# Mutational analysis of a nanobody designed against a bacterial DUF4258 domain-containing protein

The binder covered a surface of a bacterial DUF4258 domain-containing protein where helix, strand and loop residues came together. This surface combined aromatic and aliphatic side chains with acidic aspartates.

Target sequence: MRLAGRHLTRDEIFGAVDSYEVIESYPDDKYLPSYLAWAAQGGGAFHVLFAIDIEADHVSVVTAYRPDASDWESDLKTRRRKS

Starting nanobody (VHH) sequence: QVQLVESGGGVVQPGRSLRLSCAASGFTIIIFNMGWYRQAPGKQRELVAYIIGLTGTTRYADSVKGRFTISRDNSKNTMYLQMNSLKPEDTAVYYCARGVFSGSGQTYWGQGTQVTVSS

This is the structural model for those sequences.
Amino acid sequence: MRLAGRHLTRDEIFGAVDSYEVIESYPDDKYLPSYLAWAAQGGGAFHVLFAIDIEADHVSVVTAYRPDASDWESDLKTRRRKS
Amino acid sequence: QVQLVESGGGVVQPGRSLRLSCAASGFTIIIFNMGWYRQAPGKQRELVAYIIGLTGTTRYADSVKGRFTISRDNSKNTMYLQMNSLKPEDTAVYYCARGVFSGSGQTYWGQGTQVTVSS
């Protein structure tokens, strides 16, 4: 019910950290490096985008969402190619 | 590829201090739960201290509270364990690890560094 909704709670995001896999990286972003991680949630998954400020020792959660199967392969880690 | 390399182990007398280092490569440590484990001969590997990813919160096993301090230097992508007031029961191989609550994900291990506390 709640997990079928649109929002991920802080507890869900933080509780899945050990399952994170970085699936896309944007280390060359001139403002702050950022990373997209896949995270396990029950029998499914969600994605979290982080921005990292190494000097401030700070991680910002930019967004978190449940990936749409139309955009991602069945593993939910690889973007679908349109050919 | 994820790599973790421990250093700083050695032989010391009881009451002395050691500082262990864990140099990480292939990932950015600030994101992940990072920890130190130890394994004494004939015993199971045990979690000693860890840093929660995202928040930087630290936690310690009761046996080391007040004596050990975990920390990290994110600019060097390195985690540390400061071990003060060492006791013979602290003798073990110490491992750094990515992944603390391994039931929900994969734990990555370093090779280990030996710490021996003996008179």

All structures and effects on binding were computed, not measured. Residues are numbered sequentially along each chain, not by an antibody scheme. Every mutation was made in the binder, and each mutant was compared with the parent sequence, meaning the best design at that point.

In the starting model, CDR1 residues I30 and I31 lay against the target's strands, F32 met target Y20, and N33 hydrogen-bonded to target D18. CDR3 also engaged D18, through the backbone of V100 and F101. CDR2 residues L54 and T55 covered target F14, while framework residues R72 and N74 made polar contacts with target D57.

## 1. T28F

With T28F, the binder was predicted to rank above the parent sequence. The threonine in CDR1 had only grazed target Y35, whereas phenylalanine rested against Y35 and I52. The added nonpolar contact apparently outweighed the loss of the salt bridge between binder R72 and target D57. T28F was carried forward.

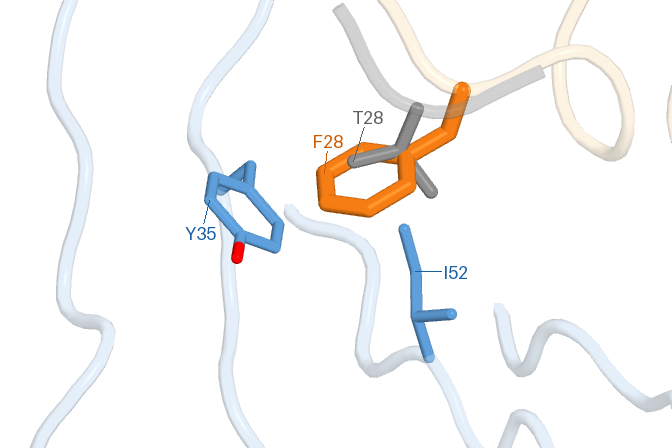
T28F beside target Y35 and I52, with the old side chain in gray, the new one in orange and target residues in blue. These views use one predicted model apiece and draw its polar contacts as dashes; the description keeps to bonds found in a majority of the models.

## 2. I30V

With I30V, the binder was expected to bind far less avidly. Isoleucine had contacted target I52, D57, H58 and V59, but valine, one carbon shorter, reached only I52 and V59. The binder's R72 salt bridge returned without compensating, which suggested that contact with D57 and H58 from position 30 mattered more. The parent sequence was retained.

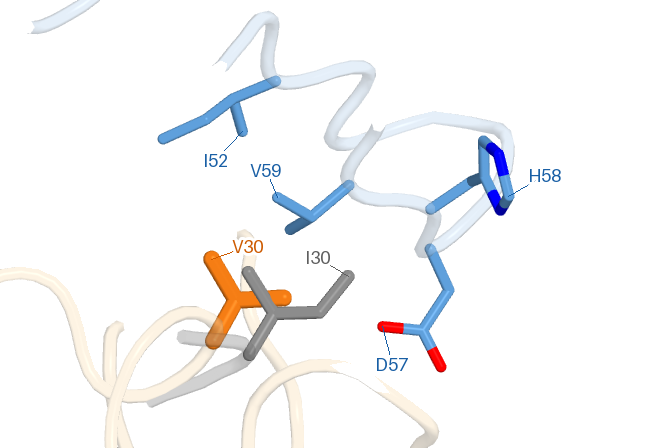
I30V with target I52, D57, H58 and V59.

## 3. N33D

In the calculations, N33D appeared to compromise binding severely. N33 had touched target V17 and hydrogen-bonded to D18, and the mutant could not be placed reliably on the target. Aspartate lacks the donor group of asparagine and would probably repel the D18 carboxylate. The mutation was discarded.

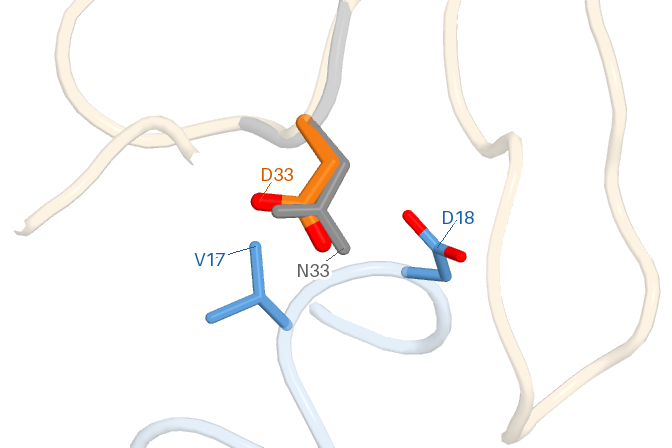
N33D laid onto the earlier design's pose, near target V17 and D18.

## 4. I30L+L54N

I30L+L54N seemed to help predicted binding. L30 gave up target I52 but kept D57, H58 and V59, consistent with a need to reach D57 and H58. In CDR2, leucine had contacted target F14, V17, Y20 and V59, whereas the polar N54 met only F14. Binder N33 also lost contact with target V17, and binder T55 with target F14.

These reduced contacts did not explain the gain, and neither mutation could be credited alone. Both were carried forward.

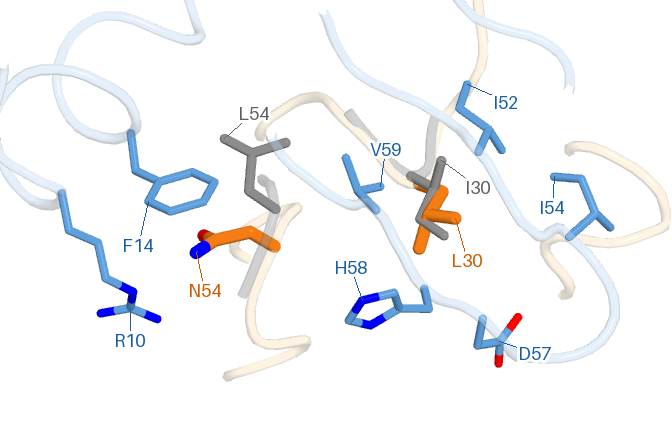
I30L+L54N with target R10, F14, I52, I54, D57, H58 and V59.

## 5. N33D

The computed outcome of N33D in the new parent sequence was a large loss of target engagement. N33 had still been hydrogen-bonded to target D18, and its replacement again left no dependable binding arrangement. The repeat supported the inference that D18 disfavored an acidic neighbor. N33 was kept.

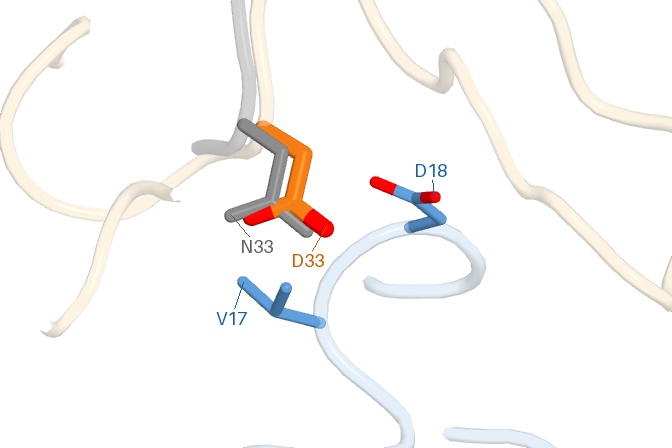
N33D beside target V17 and D18.

## 6. G99Y+S102K

According to the prediction, G99Y+S102K made the binder much worse at holding the target. Both original CDR3 residues had only brushed target D18, and the mutant's position on the target was uncertain. Larger side chains may have disturbed the intervening V100 and F101 backbone that bonded to D18, although the two effects could not be separated. Neither mutation was adopted.

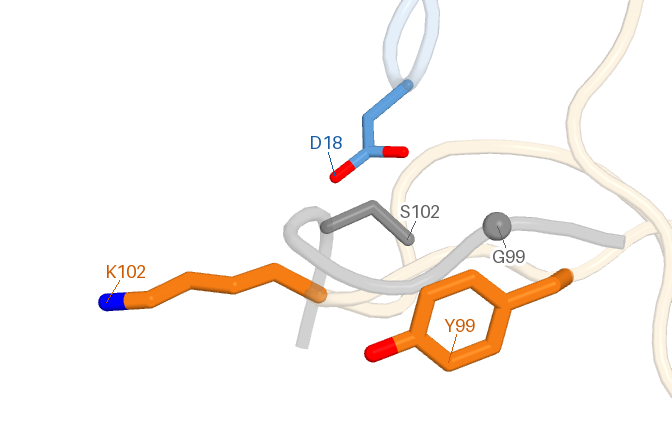
G99Y+S102K near target D18.

## 7. I31V

With I31V, the modelled binder likely ranked above the parent sequence. The smaller CDR1 side chain stayed against target F50 and I52 but no longer touched Y20. Valine may have fitted this hydrophobic patch with less crowding, though the contacts alone did not account for the improvement. I31V joined the parent sequence.

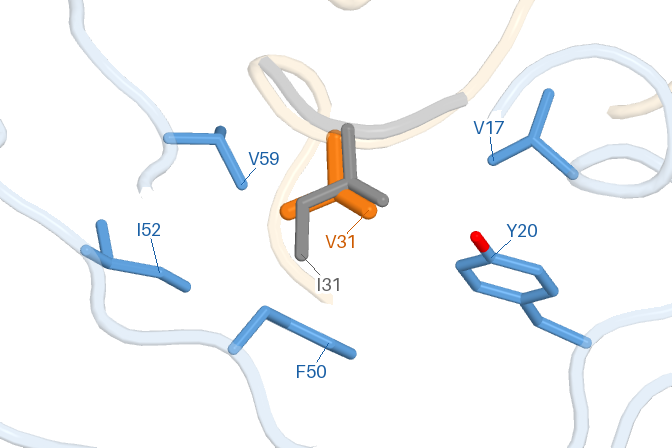
I31V among target V17, Y20, F50, I52 and V59.

## 8. G99Y

With G99Y alone, the binder was predicted to bind much less avidly. Glycine had made only marginal contact with target D18, yet tyrosine left no well-defined complex. This mutation was therefore damaging even without S102K. The loop probably needed either the small size of glycine or its backbone freedom, and G99 was retained.

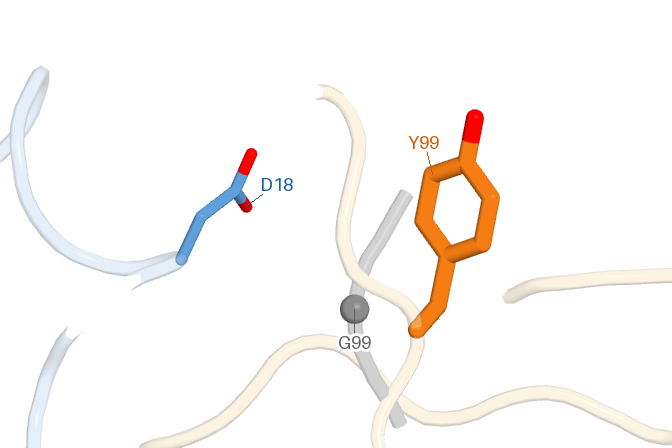
G99Y beside target D18.

## 9. F28K

F28K appeared neutral for computed binding. Lysine lost the contact with target Y35 but remained against I52, presumably through the hydrocarbon part of its side chain. Together with T28F, this suggested that reaching I52 mattered more than having an aromatic ring. F28 stayed in the parent sequence.

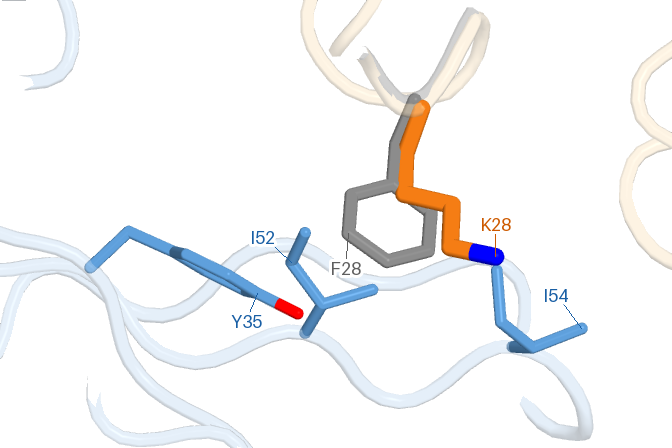
F28K with target Y35, I52 and I54.

## 10. L30G

L30G seemed to hurt modelled binding badly. Glycine removed the side chain that had lain along target D57, H58 and V59, and no reliable pose emerged. As with valine, insufficient reach was a plausible cause, perhaps compounded by a more flexible CDR1. The mutation was dropped.

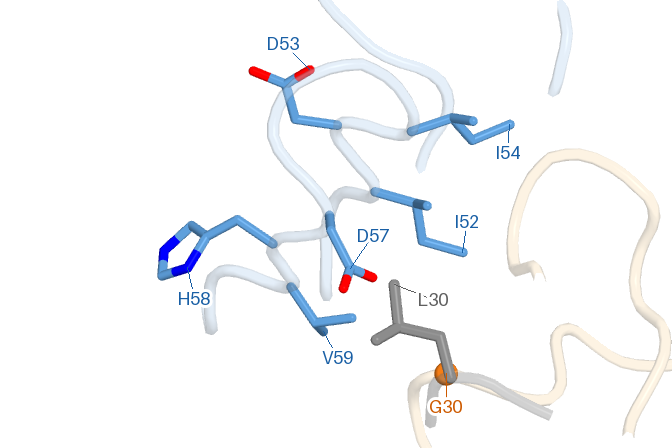
L30G with target I52, D53, I54, D57, H58 and V59.

## 11. N33H+N54L

The predicted result of N33H+N54L was a large loss of engagement. In the parent sequence, N33 bonded to target D18 and N54 touched target F14, but the mutant's contacts could not be assigned with confidence. Leucine at position 54 had been compatible with earlier complexes, so suspicion fell on the bulkier histidine beside D18, although it was not tested alone. Neither mutation was kept.

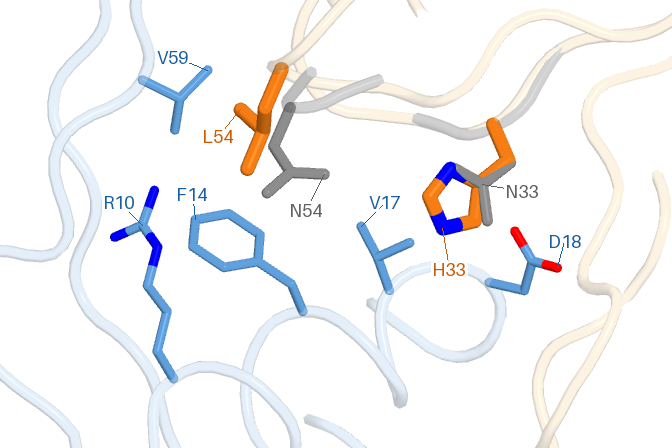
N33H+N54L laid onto the earlier design's pose, with target R10, F14, V17, D18 and V59.

## 12. Q106K

According to the prediction, Q106K left the binder no better or worse at holding the target. Glutamine and lysine alike made only glancing contact with target D18 from this CDR3 position. The added positive charge was probably too peripheral to matter, and the parent sequence was unchanged.

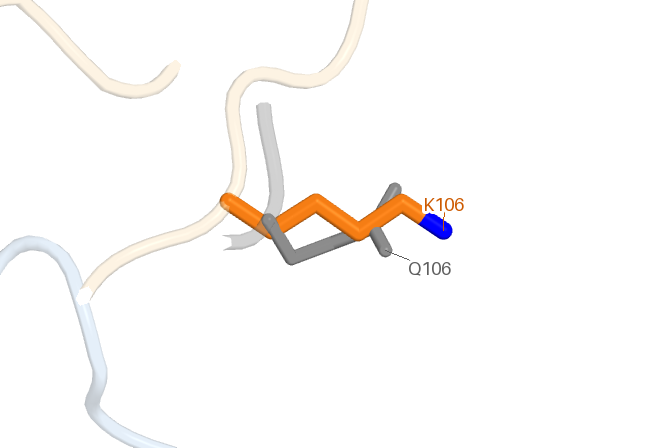
Q106K, with no target residue close enough to be drawn.

## 13. N33K

With N33K, the binder was predicted to rank far below the parent sequence. Lysine could in principle pair with target D18, but replacing the hydrogen-bonded asparagine gave no credible docking geometry. The site seemed to require a short donor in a particular position, which opposite charge alone could not replace. N33 was retained.

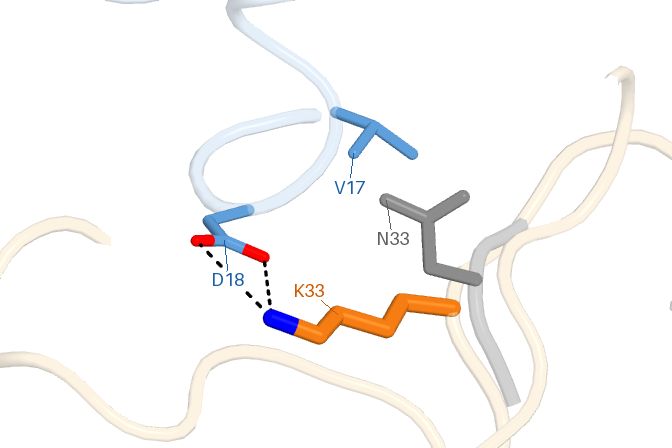
N33K beside target V17 and D18.

## 14. F28Y+V100A

With F28Y+V100A, the binder was expected to bind far less avidly. Y28 kept the contacts with target Y35 and I52, reached target I54 and added a hydrogen bond to Y35. In CDR3, however, A100 only skimmed target D18, and the backbone hydrogen bonds from positions 100 and 101 disappeared. That loss may have outweighed the new CDR1 contacts, but neither mutation was isolated. Both were discarded.

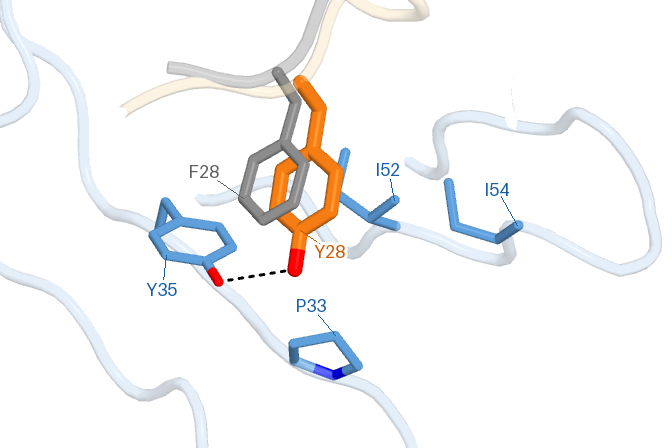
The F28Y mutation with target P33, Y35, I52 and I54.

## 15. N54W

In the model, N54W appeared to weaken binding greatly. Asparagine had touched only target F14, whereas tryptophan spread across F14, V17, Y20, F50, V59 and V61. Binder F28 also gained contact with target I54, but CDR3 residue R98 lost the hydrogen bond it had been making to the backbone of target Y20. The large ring may have shifted the binder at the expense of its fit elsewhere. N54 was kept.

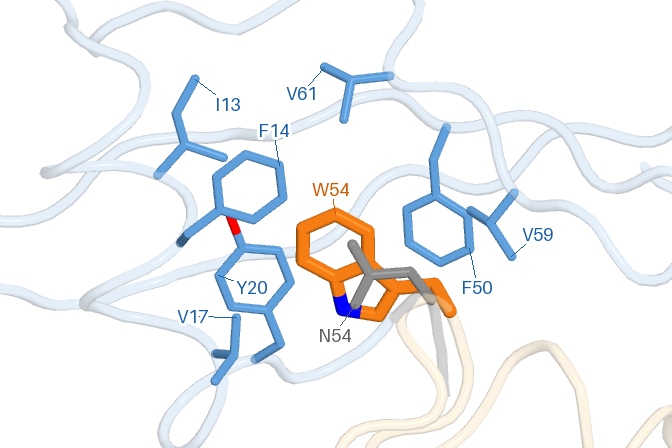
N54W, with the old binder laid onto the new pose, among target I13, F14, V17, Y20, F50, V59 and V61.

## 16. F32G+G99K

F32G+G99K seemed to harm predicted binding severely. The pair removed the CDR1 ring resting on target Y20 and put a long side chain where glycine had just reached target D18. No trustworthy complex resulted. Either lost aromatic packing or crowding of CDR3 could have been responsible, and neither mutation was adopted.

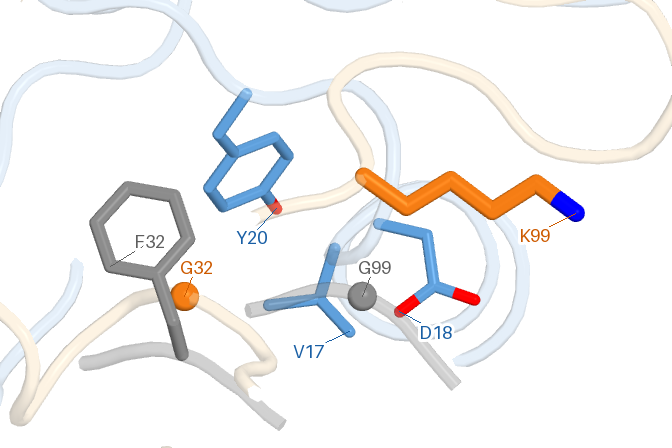
F32G+G99K with target V17, D18 and Y20.

## 17. F32L

The computed outcome of F32L was a large loss of target engagement. Phenylalanine had lain against target Y20, and the leucine mutant could not be positioned with any certainty. Hydrophobicity alone thus seemed insufficient: the flat ring may have been needed to meet Y20 or to support the shape of CDR1. F32 was retained.

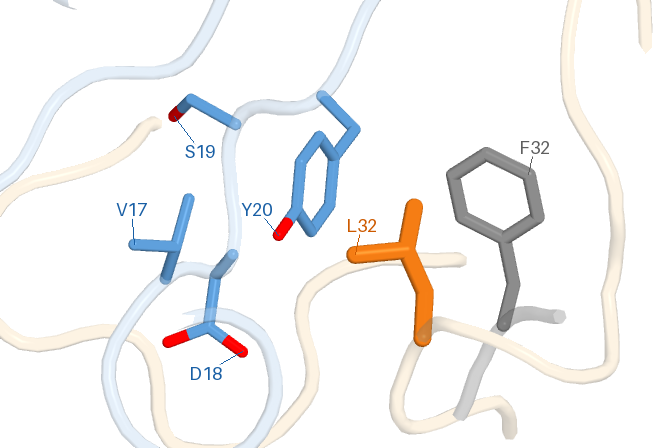
F32L with target V17, D18, S19 and Y20.

## Final design and preferences of the target

The best design carried T28F+I30L+I31V+L54N. It was predicted to bind far better than the starting nanobody, and its interface was modelled with confidence.

Final sequence: QVQLVESGGGVVQPGRSLRLSCAASGFFILVFNMGWYRQAPGKQRELVAYIIGNTGTTRYADSVKGRFTISRDNSKNTMYLQMNSLKPEDTAVYYCARGVFSGSGQTYWGQGTQVTVSS

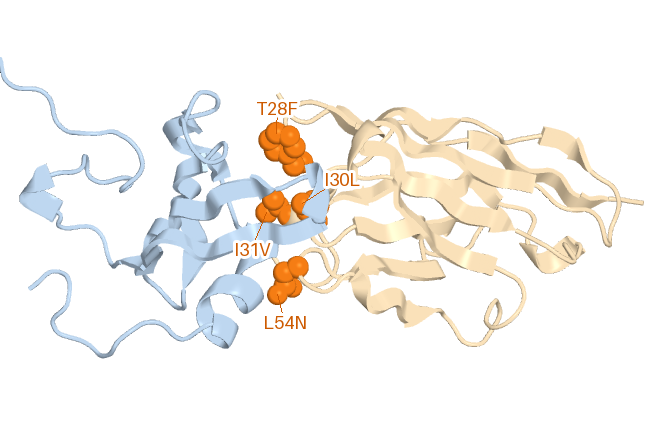
The whole final complex, with the target in pale blue, the binder in pale orange and side chains that differ from the start as orange spheres.

The predictions favored a CDR1 whose nonpolar side chains were closely sized to the target's surface. Position 28 benefited from reaching target I52, which phenylalanine and lysine did about equally well. Position 30 needed enough length to meet target D57 and H58, as leucine or isoleucine provided. Valine was preferred to isoleucine at position 31, against target F50 and I52, and phenylalanine to leucine at position 32, against target Y20.

The favored polar contacts centered on target D18, which was held by binder N33 and the backbone of V100 and F101, with glycine at position 99. The final model also retained hydrogen bonds from binder R98 to the target Y20 backbone and from binder N74 to target D57, while binder N54 made a modest contact with target F14.

The predictions argued against either charge at binder position 33, shortening position 30, removing the ring at position 32, and placing a large aromatic residue at position 54 or 99. Additional contacts brought no predicted advantage in mutants that also lost CDR3 hydrogen bonds to the target.